The binder covered a mostly helical surface of FlgB, a flagellar basal body rod protein from Lysobacter. That surface ran from the target's N-terminus across neighbouring helices and mixed small hydrophobic side chains with polar and charged ones. The binder was a 65-residue, two-helix miniprotein. Every structure and binding outcome here was computed, and none was measured.

Target sequence: MSSEITIDAVRLALGMQEMQARVASTNIANANRPGAQALRVNFSALQQSLGDIASGSGSGDMASELLDAEAALQSAGPIVSGLPINLDQEVGSMVIAGTRYQALGEALSRQFGLMRLAISGRS

Starting binder, the initial lead: SKKLVGELIKIILDFENKFKEVAKKAIKKGKGSIKDIKKELKKLQKKLLKEWDKVAIAQIKEELK

Backbone model:
């Protein structure tokens, strides 16, 4: 059912933003520690996988491609960057990730709302 | 359909990529309050959710058949 694949894709994207926000929050909490290094995540493999799925360039069915993308999310990090923490950048990153999370949550809510309306119309 | 799911995933990627573009621009310029950035992101969010609804409605209608 294609709506379930859509929901799975949104949940994956929510996980991406949650991880980004969590890493930014950890960096903010460590910003005053001498010698603290910024944690980072690398979502490039995940973003590439989603892009391939979206364009139809992928080499399988969408459900299995999304499972592979989920594995890419789970291996994205965090890693120690070797760079000092820049508090202003981390606060900015947290705000942006939070705004994306809220937007994707709204998309998910709209998807469920449409499904509920469709079920109502059938009964 | 596979096409409609692909269009919805493309919108998901737009949340990542277009939001990133706004953030990158503001950081490089060293200006723009968090409130100003948030305002621009909310405008983009509204546009993308409108596109989302269009495709999501088409997807649900197809599944009712």
């Amino acid at each position: 059912m294609s709506s379930e694949i859509t929901i799975d894709a949104v949940r994956l994207a929510l996980g991406m933003q949650e991880m980004q926000a969590r890493v930014a929050s950890t960096n903010i909490a460590n910003a005053n520690r001498p010698g603290a290094q910024a944690l980072r995540v690398n979502f490039s493999a995940l973003q590439q996988s989603l892009g391939d799925i979206a364009s139809g360039s992928g080499s399988g069915d969408m459900a299995s491609e999304l499972l592979d993308a989920e594995a890419a999310l789970q291996s994205a990090g965090p890693i120690v960057s070797g760079l000092p923490i820049n508090l202003d950048q981390e606060v900015g990153s947290m705000v942006i990730a939070g705004t994306r999370y809220q937007a994707l949550g709204e998309a998910l809510s709209r998807q469920f709302g449409l499904m509920r309306l469709a079920i109502s119309g059938r009964s | 359909s596979k096409k409609l799911v692909g269009e919805l995933i493309k919108i998901i990627l737009d949340f990542e990529n277009k939001f990133k573009e706004v953030a990158k621009k503001a950081i490089k310029k060293g200006k723009g309050s968090i409130k100003d950035i948030k305002k621009e992101l909310k405008k983009l969010q509204k546009k993308l959710l409108k596109e989302w609804d269009k495709v999501a409605i088409a997807q649900i209608k197809e599944e009712l058949k």

Replacements always refer to the binder, and the residues they touched belong to the target.

## Design 1

The replacements were K10->N, E16->L and L64->A. K10 had rested on target A54, and L64 on A118. E16 had touched M16, hydrogen-bonded to Q17 and Q47, and formed a salt bridge with R100.

This variant was predicted to perform better than the starting binder and became the current lead. L16 packed against target A13 and Q47 and kept a backbone hydrogen bond to R100, while N10 and A64 only grazed the target. Burying leucine may have cost less than stripping water from glutamate, although no replacement was tested alone.

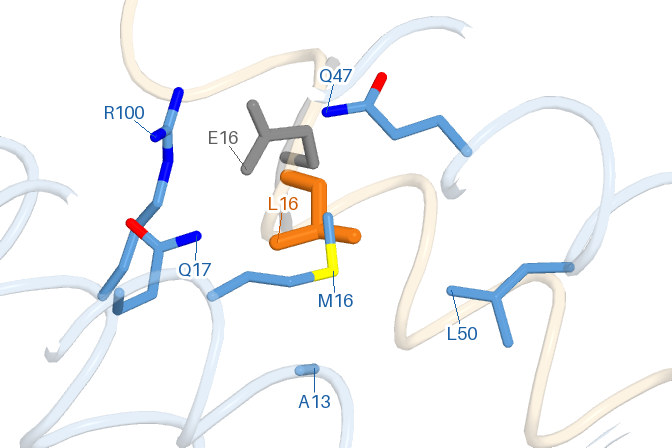
E16->L is shown among target A13, M16, Q17, Q47, L50 and R100, with the old side chain gray, the new one orange and target residues blue. Dashes in these pictures mark polar contacts in a single prediction; the text goes by what most predictions agree on, which may be fewer bonds.

## Design 2

Next came K20->Q and K65->Q. K20 had only brushed target I96 and R100, and K65 had no lasting contact.

The modelled interface bound about as well as before, so the lead stayed. Both glutamines remained as peripheral as the lysines, which probably explains the indifference.

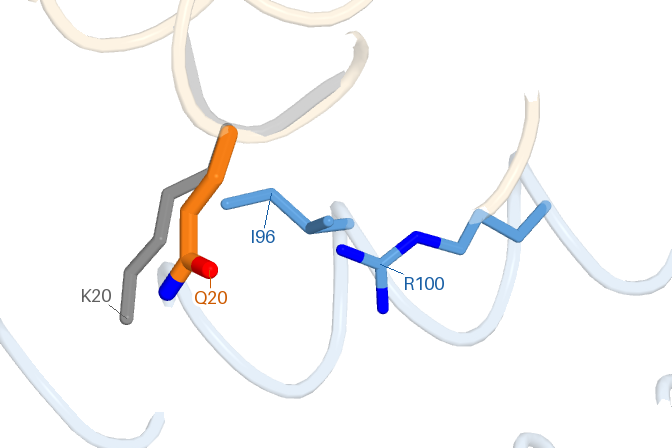
K20->Q is shown near target I96 and R100.

## Design 3

This design combined F15->L and N17->I in the first helix with K38->Q in the second. F15 had lain against target A103 and L104, N17 had grazed Q47, and K38 had touched V95.

Expected binding was on par with the current lead, which was retained. All three new residues kept the old contacts, suggesting that position 15 did not need an aromatic ring.

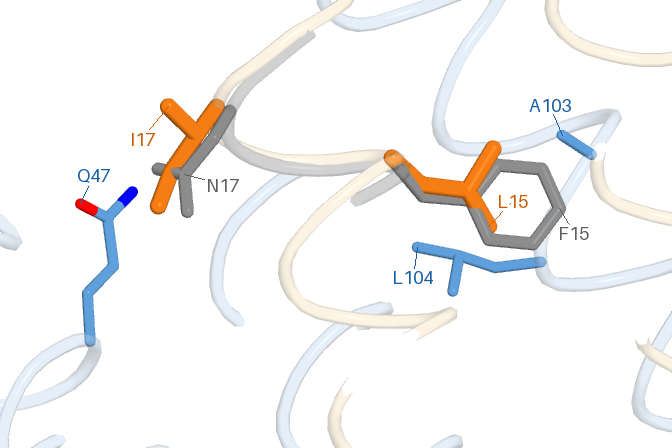
F15->L and N17->I are shown with target Q47, A103 and L104.

## Design 4

L8->K altered a leucine resting on target T6, and L49->F one lying across E106, A107 and R110.

Predicted binding suffered, and the pair was dropped. K8 gained hydrogen bonds to target T6 and Q111, and F49 also reached A103, but binder I9, L41 and Q59 each lost a contact. A buried charge or the larger ring may have shifted the fit, so local gains could be misleading.

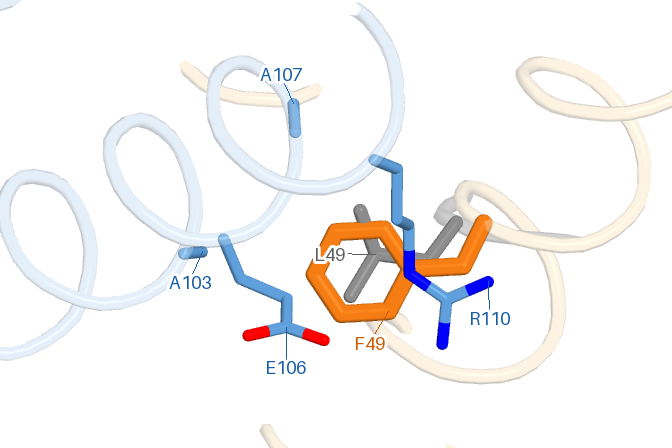
L49->F is shown with target A103, E106, A107 and R110.

## Design 5

The replacements were K2->E, F19->W and K38->I. The old residues had touched target M62, the T99 and R100 pair, and V95, respectively.

In the prediction, this variant performed on par with the current lead and was not adopted. E2 and I38 kept their partners. W19 added hydrogen bonds to target T99 and the I96 backbone, while binder L41 lost both I96 and T99. The larger ring seemingly traded one set of contacts for another.

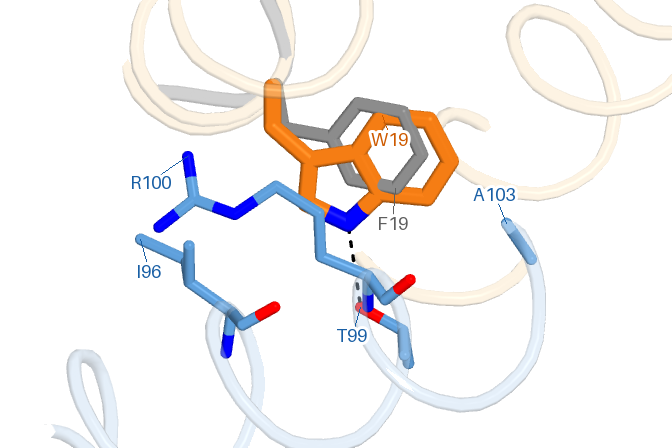
F19->W is shown with target I96, T99, R100 and A103.

## Design 6

V5->I, I12->Y and F19->M all fell in the first helix. V5 had touched target S2, I5 and M62, I12 had nestled against A9, V10 and L104, and F19 had covered T99 and R100.

The interface was predicted to bind far worse, and the lead stayed. Positions 5 and 19 kept their partners, but Y12 retained only target L104. Tyrosine was probably too bulky for the space beside target A9 and V10.

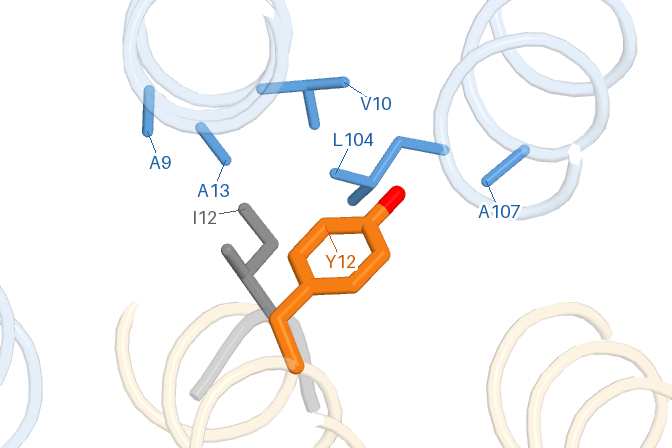
I12->Y is shown with target A9, V10, A13, L104 and A107.

## Design 7

This design carried L8->D, K38->Y and L49->E. L8 had contacted target T6, K38 had contacted V95, and L49 had spanned E106, A107 and R110.

Expected binding was far weaker than the current lead's, and the variant was discarded. No reliable placement on the target emerged, so its contacts could not be read. Exchanging two interface leucines for acids, one beside target E106, plausibly removed packing and added repulsion.

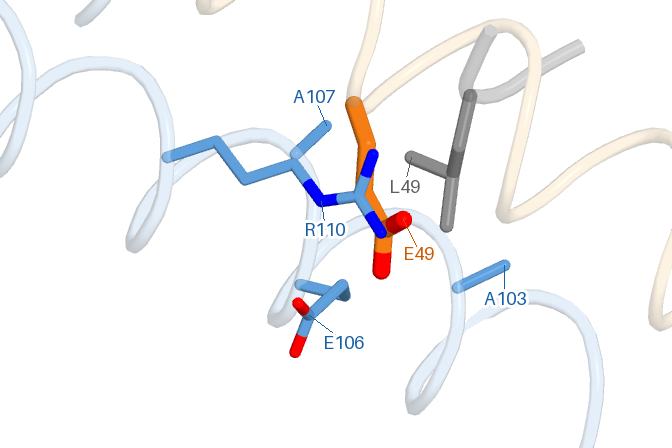
L49->E, overlaid on the earlier design's pose, is shown with target A103, E106, A107 and R110.

## Design 8

Here the replacements were F15->Y, K38->E and D53->I. F15 had packed on target A103 and L104, K38 had touched V95, and D53 had formed a salt bridge with R110.

Computed binding declined, leaving the lead unchanged. Y15 kept its packing but lost a backbone hydrogen bond to target R100, E38 let go of V95, and I53 touched R110 without pairing with its charge. The lost salt bridge was a plausible cause, though not an isolated one.

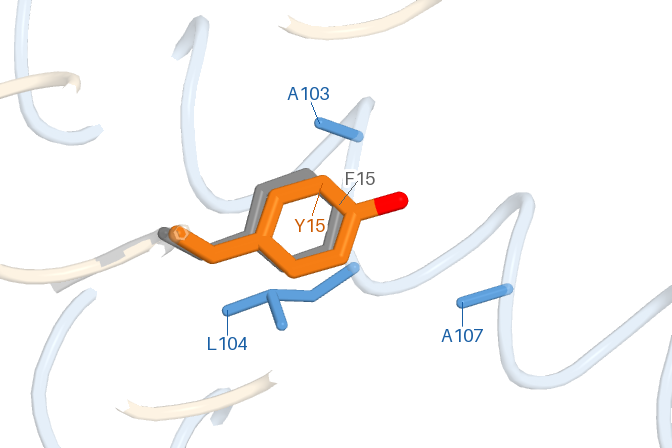
F15->Y is shown with target A103, L104 and A107.

## Design 9

I12->W, L49->Y and W52->F came together. I12 had touched target A9, V10 and L104, and L49 had touched E106, A107 and R110. W52 had packed on T6, V10 and A107 and hydrogen-bonded to the A107 backbone.

The variant was predicted to perform far worse than the current lead and was set aside. Its position on the target was uncertain. Large rings at 12 and 49 may have crowded the interface, and phenylalanine lacks tryptophan's hydrogen-bonding ring nitrogen.

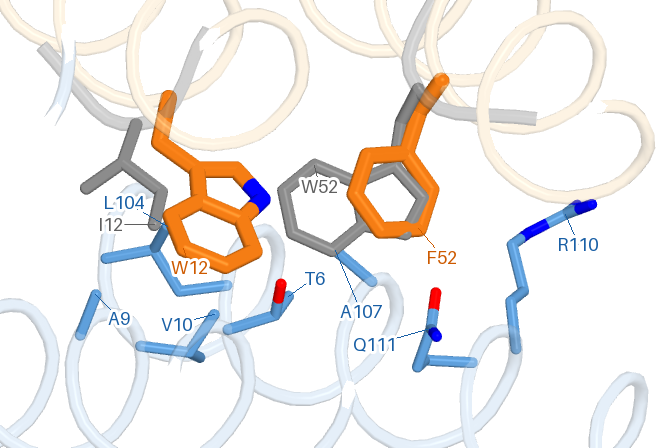
I12->W and W52->F are shown with target T6, A9, V10, L104, A107, R110 and Q111.

## Design 10

The replacements were S1->M, L16->S and Q59->N. S1 had skimmed target S2, L16 had packed on A13 and Q47, and Q59 had hydrogen-bonded to S2, T6 and Q111.

The modelled interface bound far worse, so none was kept. Binder M1 settled against target S2, but S16 lost the leucine's packing and N59 bonded only to S2. Both shorter side chains probably fell short of their former partners.

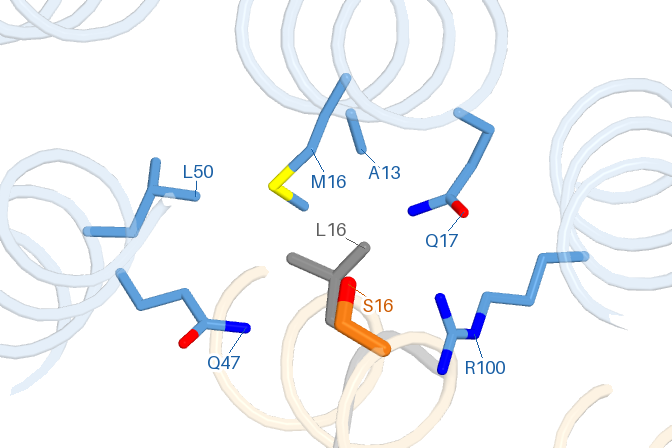
L16->S is shown with target A13, M16, Q17, Q47, L50 and R100.

## Design 11

This design paired V5->T with F15->I. V5 had touched target S2, I5 and M62, while F15 had packed on A103 and L104 and made a backbone hydrogen bond to R100.

Binding was expected to be stronger, and this became the current lead. T5 kept target I5 and M62, and I15 exchanged the hydrogen bond for packing on R100. Binder F19 gained target A103, and binder W52 bonded to Q111. A compact residue at 15 may have let the helices settle, but leucine had brought no gain in design 3, and T5 could share the credit.

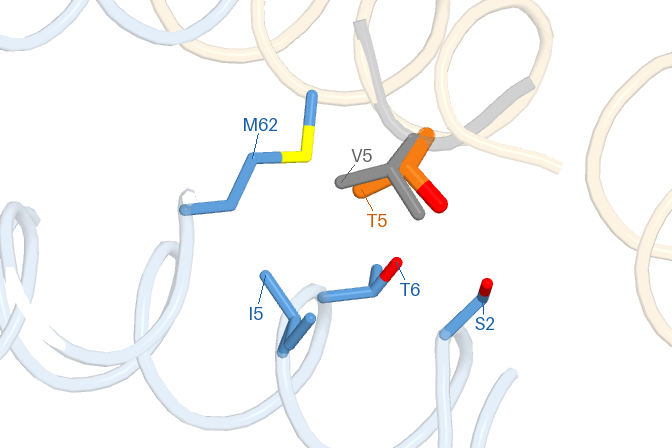
V5->T is shown with target S2, I5, T6 and M62.

## Design 12

I12->R, L16->Q and L49->Q followed. I12 had contacted target A9, V10 and L104, L16 had contacted A13, Q17, Q47 and R100, and L49 had contacted E106, A107 and R110.

Predicted binding suffered greatly, and the lead stayed. No trustworthy complex formed in the model. Making three central hydrophobic residues polar or charged probably removed much of the reward for burying this face.

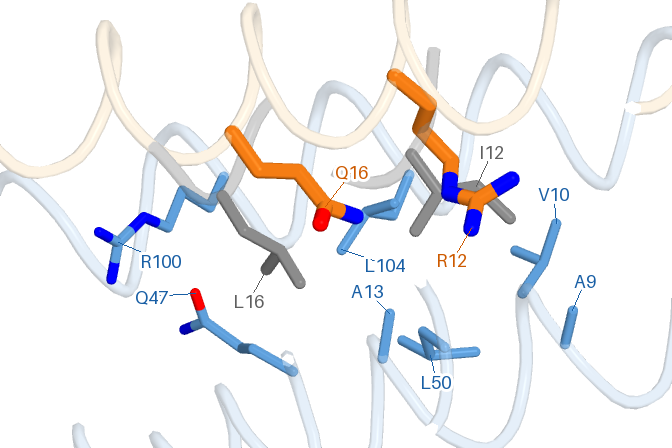
L16->Q and I12->R, overlaid on the earlier design's pose, are shown with target A9, V10, A13, Q47, L50, R100 and L104.

## Design 13

Q59->E, E63->D and K65->Q changed the binder's C-terminal end. Q59 had hydrogen-bonded to target S2, T6 and Q111. E63 had touched M1 and bonded to the backbone of S2 and S3, while K65 had no steady partner.

The variant's computed performance matched the current lead's, and it was not adopted. E59 lost the bond to target S2 but kept T6 and Q111, D63 preserved its contacts, and Q65 stayed free. Retaining hydrogen-bond acceptors apparently sufficed.

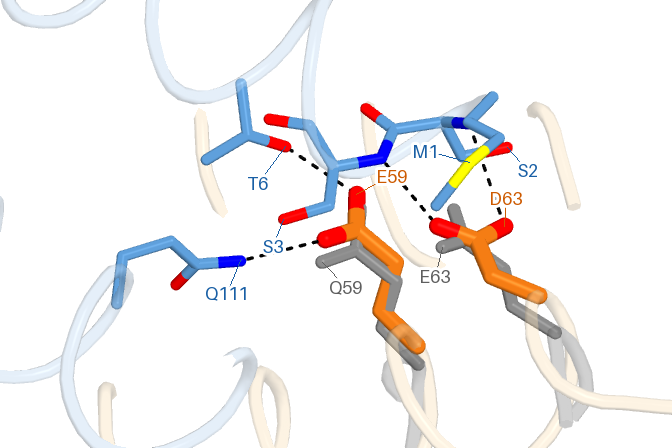
Q59->E and E63->D are shown with target M1, S2, S3, T6 and Q111.

## Design 14

Q59->E and E63->D were tried without the third replacement, again altering the residues that had held the target's N-terminus and Q111.

The predicted interface bound essentially no differently, and the lead stayed. The new contacts matched those of design 13, suggesting that position 65 contributed little.

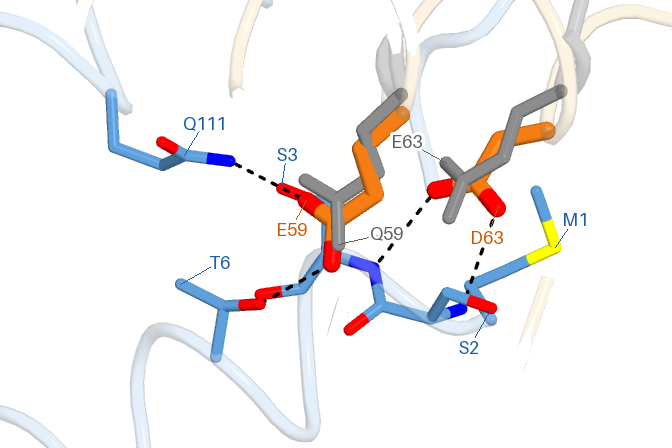
The Q59->E and E63->D pair is shown with target M1, S2, S3, T6 and Q111.

## Design 15

The replacements were I57->M, I60->L and E63->D. Both isoleucines had touched target L114, I60 had also reached M115, and E63 had held M1, S2 and S3.

Expected binding was level with the current lead, which remained. M57 kept target L114, L60 exchanged M115 for A118, and D63 bonded only to S2. This hydrophobic edge seemed to accept several shapes.

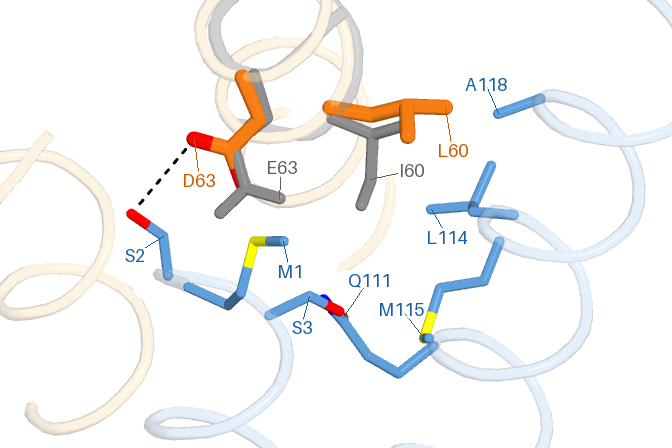
E63->D and I60->L are shown with target M1, S2, S3, Q111, L114, M115 and A118.

## Design 16

This design carried T5->N, I9->L and E63->T. T5 had touched target I5 and M62, I9 had packed on A9, L50 and A54, and E63 had bonded to the backbone of S2 and S3.

Modelled binding weakened, and the variant was dropped. N5 exchanged target I5 for S2, L9 exchanged L50 for I53, and T63 scarcely reached the target. Lost hydrogen bonds or altered packing could each have been responsible.

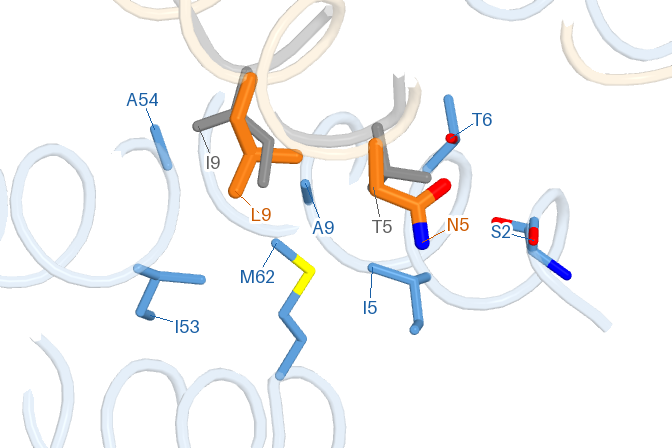
I9->L and T5->N are shown with target S2, I5, T6, A9, I53, A54 and M62.

## Design 17

E63->D was paired with K65->Q. E63 had gripped target M1, S2 and S3, whereas K65 had no persistent contact.

The variant was predicted to perform on par with the current lead, which stayed. Q65 remained free, and D63 made only a hydrogen bond to target S2. One acidic contact here was apparently enough.

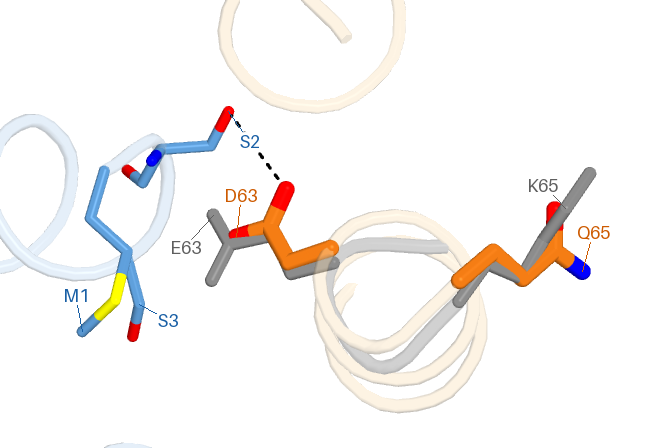
E63->D and K65->Q are shown with target M1, S2 and S3.

## What the target favored

Design 11 was the best overall. It carried V5->T, K10->N, F15->I, E16->L and L64->A, and was predicted to bind better than the start, with a confidently modelled interface.

Final binder: SKKLTGELINIILDILNKFKEVAKKAIKKGKGSIKDIKKELKKLQKKLLKEWDKVAIAQIKEEAK

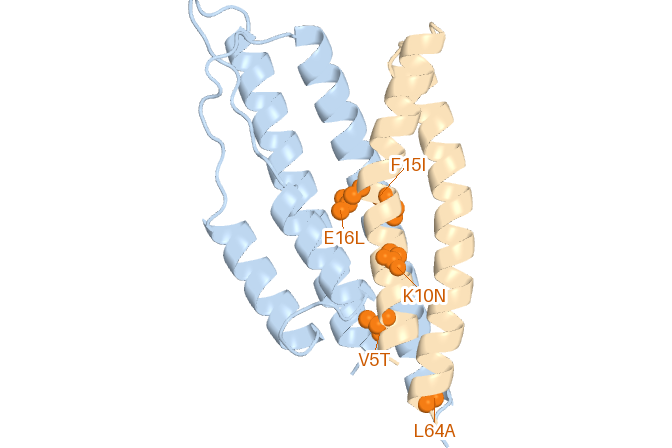
The final complex is shown with the target pale blue, the binder pale orange and the side chains that differ from the start as orange spheres.

The predictions favored medium-sized aliphatic side chains at the binder's centre: I12 against target A9, V10 and L104, I15 against R100, A103 and L104, L16 against A13 and Q47, and L49 across E106, A107 and R110. Binder I9, F19 and W52 extended this packing, with W52 also supplying hydrogen bonds.

Around that core, they favored keeping binder D53 opposite target R110, glutamine or glutamate at 59, an acid at 63, and hydrophobic residues at 57 and 60. Binder positions 2, 17, 20 and 65 tolerated the changes tried.

The changes to avoid were aromatic or charged residues at 12 and 49, polar ones at 16 and 49, and charges at 8. These warnings remain inferences, because each came from designs with several replacements.